We begin with an antibody Fv that sits against a bacterial hydrogenase formation chaperone of the HypC/HybG/HupF family, reaching it mainly through the VH loops.

Target: MCLAVPMKVVNIVEDFCTVELNGVKKSCYIGFLDERPKEGDYLLVHAGMAIRVLDYDSAKEILNELAFLIEGELGSGDQQS

Starting design: VH: QVQLVQSGAEVKKPGSSVKVSCKASGGTFSNYVISWVRQAPGQGLEWMGWIIIRIDRTNYAQKFQGRVIITADESSNTAYMELNSLKSEDTAVYYCAKLGKKKTKGGEKKSIGALAIWGQGTMVTVSS VL: DIVLTQTPLSLPVSLGDQASISCRSSQSLVDSKGDDDLHWYLQKPGQSPKLLIYKASNRASGVPDRFSGSGSGTDFTLKISRVEAEDLGVYFCSQTIILLIETFGAGTKLELK

Computed backbone of the complex, before any changes:
């Protein structure tokens, strides 16, 4: 199951772009987007497909929530089951 | 300039599988979206699915989900459609077709939403 | 599921006639960009389909200007101002509004009367 994750646009060619998160680069299909992204934009990416363009504040918020959830899971992993 | 050339006609028995090839020339194959469309004798057109080659992402019509496998081989510029568990009602001409693109004012190519380049078709006959 | 209904299913004509073919969609085909994701193809006997019109009204490369598409939302029309012999065949509308998932109309056979 793939999560929809914000990724930063590095470059754009035709209906594809290179996106990056935490040093990892991937190809991403942008042909379904309403608006064409620009380098530096954040895209919400699911299964290699961009589903919307995010503003910077929205992308940061989502990334912060994902980081917080990951830290919370690690902290809760020491609980007795 | 872009051409799609399909494999030859096939005769199959019920319960078997068929794999039709679609070789592209011209353009940059990795950037293509390839759809597969079939047409039973005397009938209309039926979309089967597509592949976005660069990201290896497929989408299948619900009718064919579980029976169709669409793949691409970038080293040979060839897309494939495999249809399993064949029945007599799968007798049809099978087409591959490429999503069209048009240059914008900025020189960038954008999808036109329609299938601009079609292969010649592959007749698949399923009979006992 | 989006259903496309073409009328008529058969259209007898004489060469030089004006022809008009209708395609009606069960749902609006206007996408979030404001485009109508409705397309027209011609299939001549023994040939592959050939794109004529994309996004309701845009002629594909090499298509003569006697072909025009119009309409929006759910109702679309293809017109041929003067039918020529090479225009005979079956015309299909199609739609791709949701993620390039495609459906086709049943086709309209343009034939000599």

All the structures and outcomes here are computed, and none comes from an experiment. Numbering runs sequentially along each chain.

CDR-H2 lies across the target's F16, S27, Y29 and M49. The target's F32 meets VH W50 and I52 along with VL L99 and L100. Around these, CDR-H3 forms salt bridges to the target's E14 and R36, and CDR-L1 reaches its D34.

The first variant has three VH mutations: I to L at position 55, R to A at position 57 and S to N at position 111. I55 rests on the target's S27 and G48, R57 lies against M49, and S111 grazes D15. The variant comes out behind in the prediction. It cannot be placed reliably on the target, so contacts offer no explanation, and the starting design remains the running best.

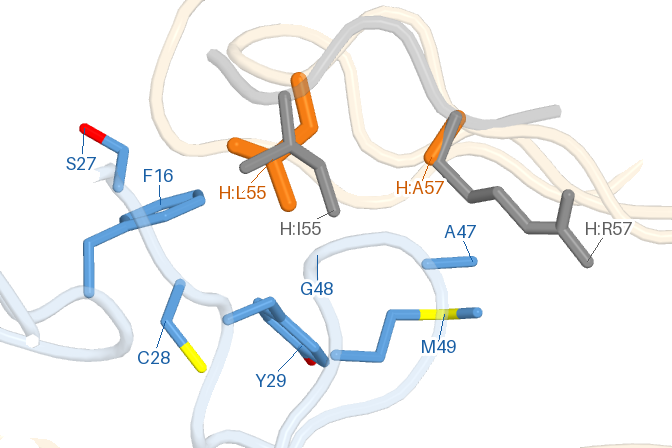
VH I to L at position 55 and R to A at position 57 near the target's S27, G48 and M49, with old side chains gray, new ones orange and target residues blue. Only one of the repeated predictions is pictured each time, with dashes for its possible hydrogen bonds; the text follows the consensus of the predictions, so the two can differ.

Next comes L to P at position 99 of VL, where the leucine leans on the target's F32. Predicted affinity is lower, and the binding orientation is uncertain. Proline restricts the backbone, which CDR-L3 may tolerate poorly with its present neighbors.

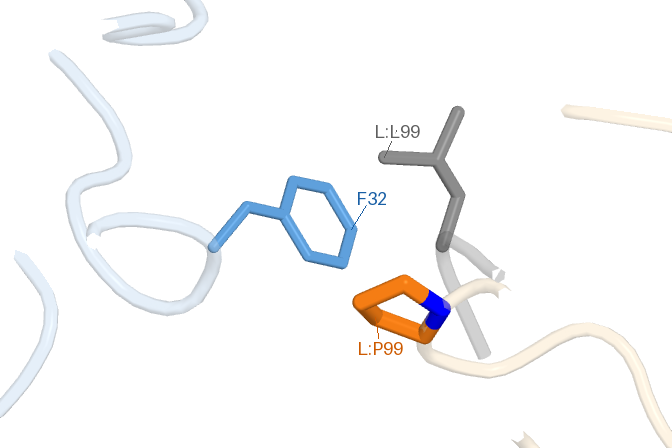
VL L to P at position 99, overlaid on the earlier pose beside the target's F32.

Now that mutation joins L to G at position 100 of VL and K to L at position 109 of VH. Both VL leucines touch the target's F32, and VH K109 lies against E14. This variant is predicted to bind more tightly and becomes the running best. VL P99 holds F32 while G100 only brushes it. VH L109 keeps the E14 contact and adds a backbone hydrogen bond to R36, and VH I52 trades F32 for M49. A flexible glycine may make room for the proline, though the three mutations share the credit.

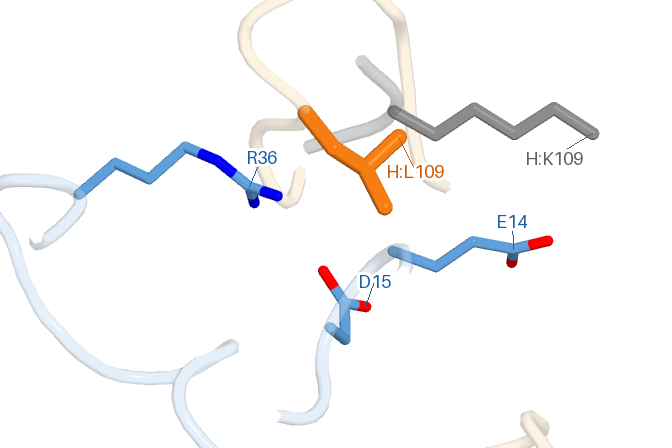
VH K to L at position 109 by the target's E14, D15 and R36, with the old binder overlaid on the new pose.

On this background we take R to A at position 57 of VH alone. The arginine now hydrogen-bonds to the target's backbone at H46 and A47 and lies along M49. The prediction puts the variant behind. Alanine scarcely reaches A47, and VH I55 loses M49. In this pose, the arginine's hydrogen bonds seem worth keeping.

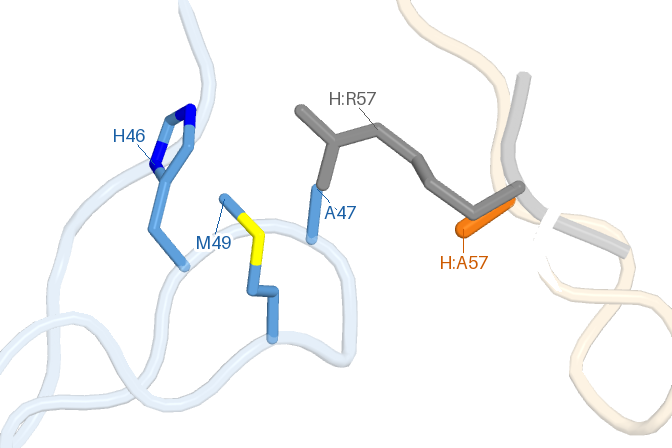
VH R to A at position 57 near the target's H46, A47 and M49.

The next variant combines N to Y at position 31 and K to H at position 101 of VH with K to N at position 33 of VL. N31 hydrogen-bonds to the target's E14 and touches F16, K101 pairs with E14 and D15, and K33 rests against D34. It is predicted to bind more weakly. Y31 spreads over V13, E14 and F16, H101 hydrogen-bonds to D15, and N33 to the backbone of D34. These contacts may not repay the lost salt bridges to an acidic loop.

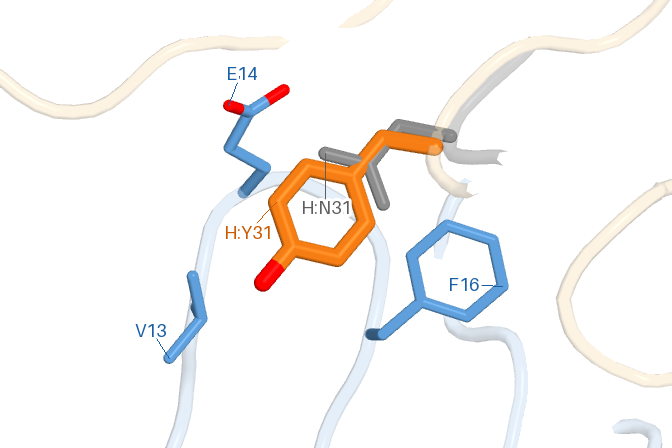
VH N to Y at position 31 beside the target's V13, E14 and F16.

Consider K to D at position 33 of VL, again replacing the lysine beside the target's D34. Predicted affinity falls. The aspartate still touches D34, and VL D37 now comes close to it too. Repulsion is the likely cost, since CDR-L1 is already rich in acids.

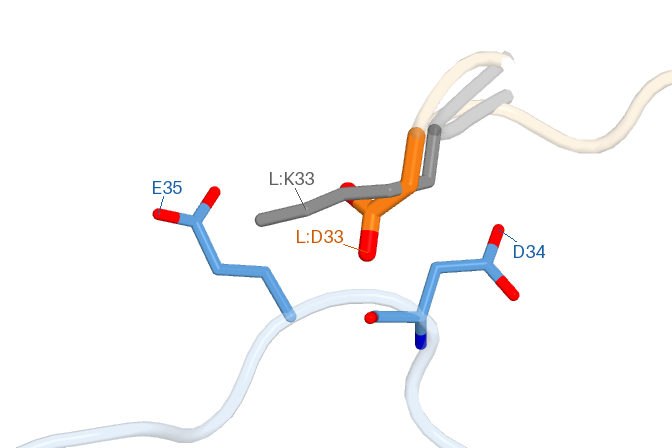
VL K to D at position 33 near the target's D34 and E35.

Then we have K to S at position 33 of VL, still facing the target's D34, with L to S at position 109 of VH, where the leucine touches E14 and bonds through its backbone to R36. Predicted affinity is about the same, and the running best stands. S33 stays against D34, while S109 hydrogen-bonds to E14 and keeps the backbone bond. Neither long side chain appears essential here.

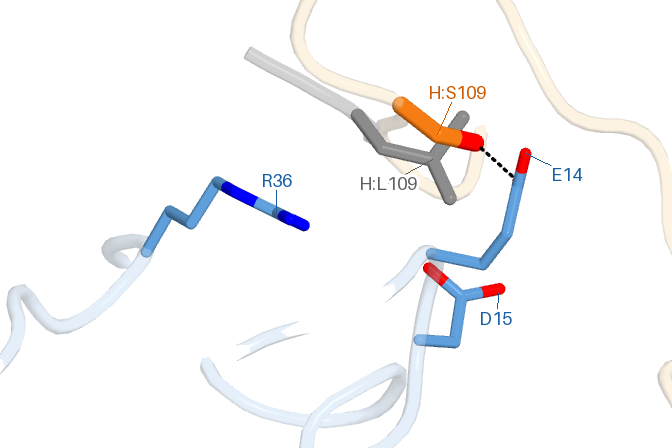
VH L to S at position 109 by the target's E14, D15 and R36.

Back in CDR-H2, the mutation is R to V at position 54 of VH, whose arginine lies on the target's F16. The variant comes out far behind in the prediction, with no dependable placement. A short, branched valine probably cannot cover the aromatic ring as arginine does.

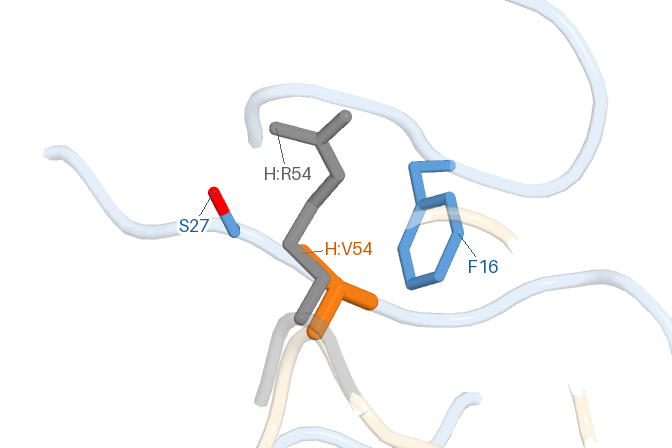
VH R to V at position 54, overlaid on the earlier pose near the target's F16 and S27.

Another variant pairs R to S at position 54 with S to L at position 30, both in VH. R54 covers the target's F16, which S30 only skims. Predicted affinity is much lower, and again the pose is unresolved. The leucine may contribute, but removing R54 is what these two large losses have in common.

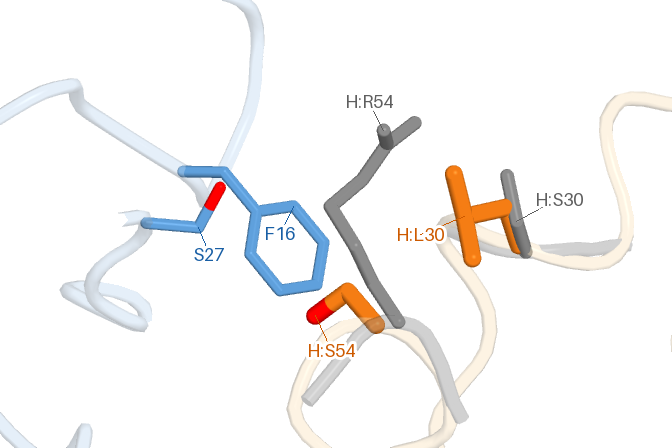
VH R to S at position 54 and S to L at position 30, overlaid on the earlier pose near the target's F16 and S27.

In VL, K to D at position 33 now comes with I to M at position 98. K33 touches the target's D34, and I98 has no lasting contact. The pair is predicted to bind more weakly. D33 remains against D34 and M98 finds no stable partner. Although VH K110 gains a hydrogen bond to the D34 backbone, the result again suggests a clash of negative charges.

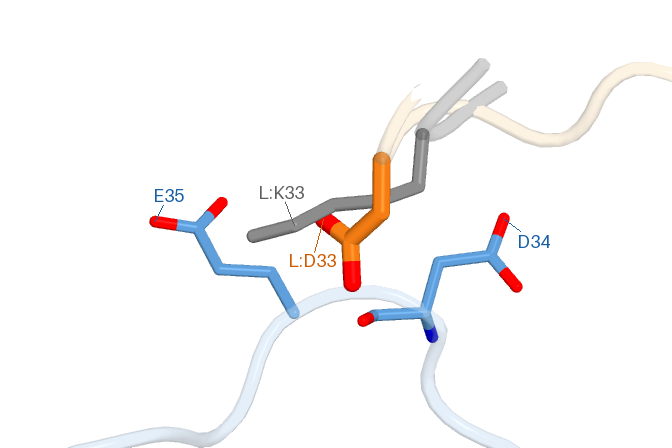
VL K to D at position 33 beside the target's D34 and E35.

We turn to CDR-H3, with L to P at position 99 and S to N at position 111 of VH. The leucine contacts the target's F32, and the serine just reaches G31. This variant comes out ahead in the prediction and is the new running best. P99 keeps F32, while N111 hydrogen-bonds to Y29 and settles against G31 and F32. The longer polar side chain plausibly fits this loop better, perhaps with proline steadying CDR-H3, but their effects are not separated.

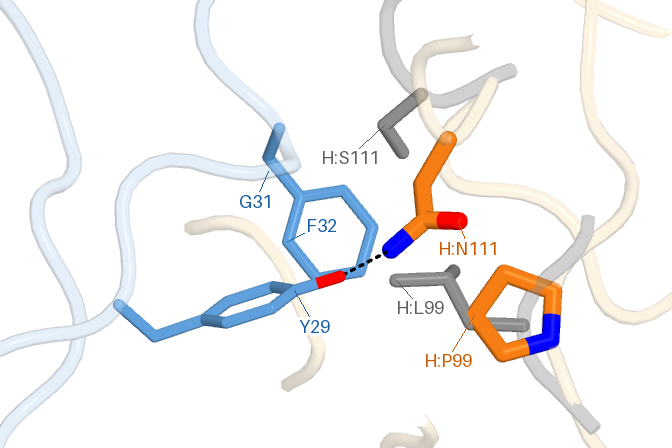
VH S to N at position 111 and L to P at position 99 by the target's Y29, G31 and F32, with the old binder overlaid on the new pose.

From there we take R to H at position 57 and N to R at position 59 of VH, plus I to E at position 98 of VL. R57 and N59 both touch the target's A47, and I98 grazes I51. The variant is predicted to bind far more weakly. H57 lies against M49, while R59 and E98 hold no consistent contact. New charges may suit this nonpolar patch poorly, though no single mutation can be blamed.

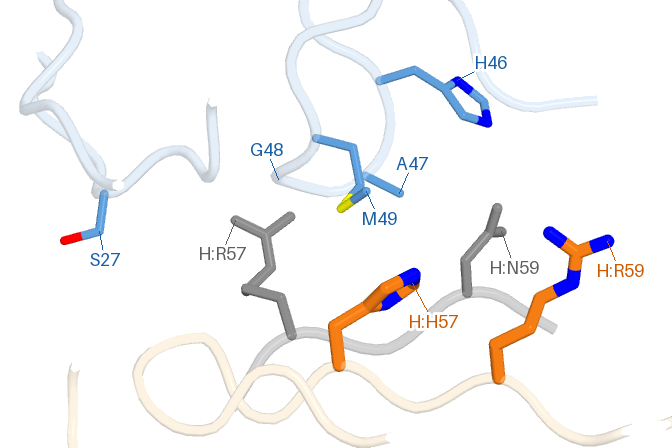
VH R to H at position 57 and N to R at position 59 near the target's A47, G48 and M49.

R to A at position 57 of VH now returns on its own. In the running best, the arginine touches the target's A47 without its earlier hydrogen bonds. Predicted affinity is higher, and the mutation is carried forward. Alanine sits lightly by A47 and G48, and VL K33 gains a salt bridge to E35. Arginine seems to earn its bulk only while making those bonds, which would explain why one mutation can go either way.

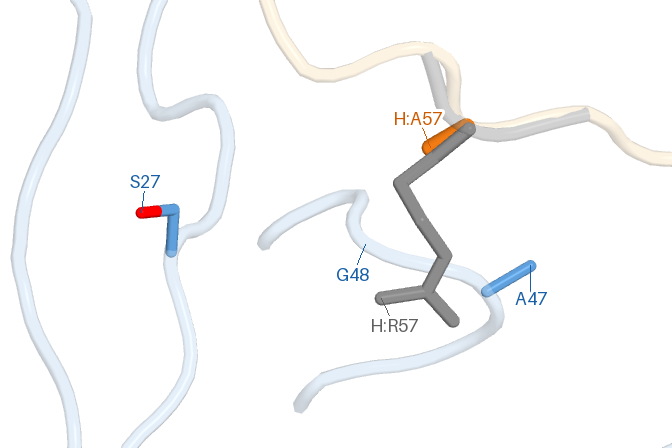
VH R to A at position 57 near the target's S27, A47 and G48.

The following variant has I to L at position 55 and T to V at position 104 of VH, with I to G at position 97 of VL. I55 lies on the target's F16, S27 and C28, T104 brushes D34, and I97 makes no regular contact. It falls far behind in the prediction. L55 adds Y29, but neither V104 nor G97 engages the target. VH W50 moves from A47 to F32, I52 loses M49, and R54 loses a salt bridge to E14. Altered loop shapes may have shifted the whole fit.

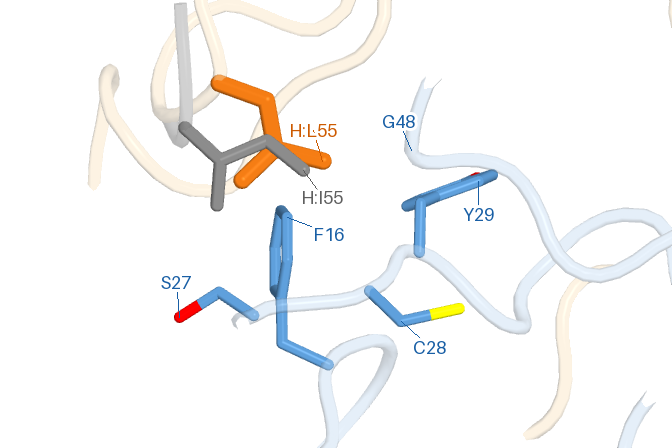
VH I to L at position 55 among the target's F16, S27, C28 and Y29.

Now I to L at position 55 of VH is paired with I to M at position 98 of VL. The VH isoleucine sits on the target's F16, S27 and C28, and the VL one skims I51. The prediction is essentially level, so the running best stays. L55 keeps the same partners, and M98 rests on I51. Leucine seems acceptable here, which points to the other mutations for the preceding loss.

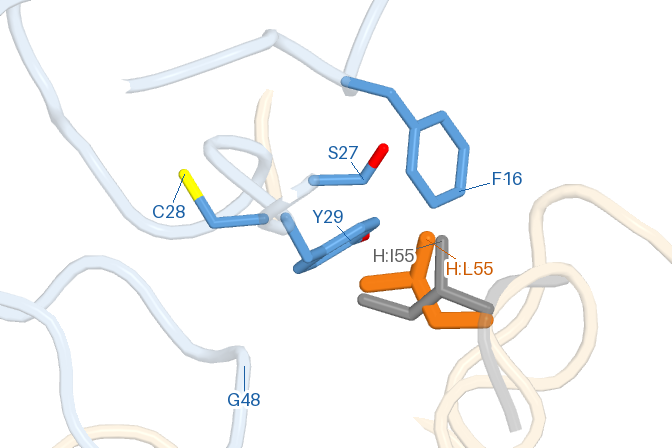
VH I to L at position 55 beside the target's F16, S27 and C28.

The best design overall therefore carries A57, P99, L109 and N111 in VH, with P99 and G100 in VL. It comes out far ahead of the start in the prediction, with moderate confidence in the modelled interface.

Final design: VH: QVQLVQSGAEVKKPGSSVKVSCKASGGTFSNYVISWVRQAPGQGLEWMGWIIIRIDATNYAQKFQGRVIITADESSNTAYMELNSLKSEDTAVYYCAKPGKKKTKGGELKNIGALAIWGQGTMVTVSS VL: DIVLTQTPLSLPVSLGDQASISCRSSQSLVDSKGDDDLHWYLQKPGQSPKLLIYKASNRASGVPDRFSGSGSGTDFTLKISRVEAEDLGVYFCSQTIIPGIETFGAGTKLELK

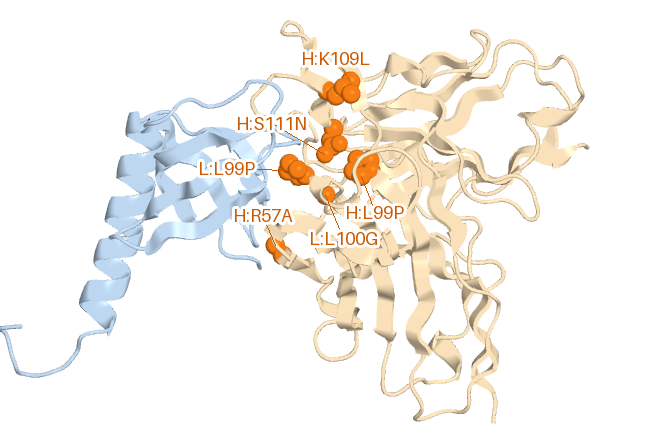
The final complex, with the target pale blue, the binder pale orange and side chains that differ from the start as orange spheres.

So what does this target want? The predictions favor nonpolar cover for its F16, Y29 and M49, supplied by VH V33, W50, I52 and an isoleucine or leucine at 55. They favor arginine at VH 54, lying on F16 and pairing with E14. Around F32, they favor prolines at position 99 of both chains, in the company of VL G100 and a hydrogen-bonding asparagine at VH 111. VH 57 can be small once arginine there makes no hydrogen bonds.

At the edges, the favored design matches charges: VH K110 with the target's D15, VH E108 with R36, and VL K55 and K33 with D34 and E35. The predictions discourage shortening VH R54, placing an acid at VL 33 and, more tentatively, adding charges beside the target's A47 and I51.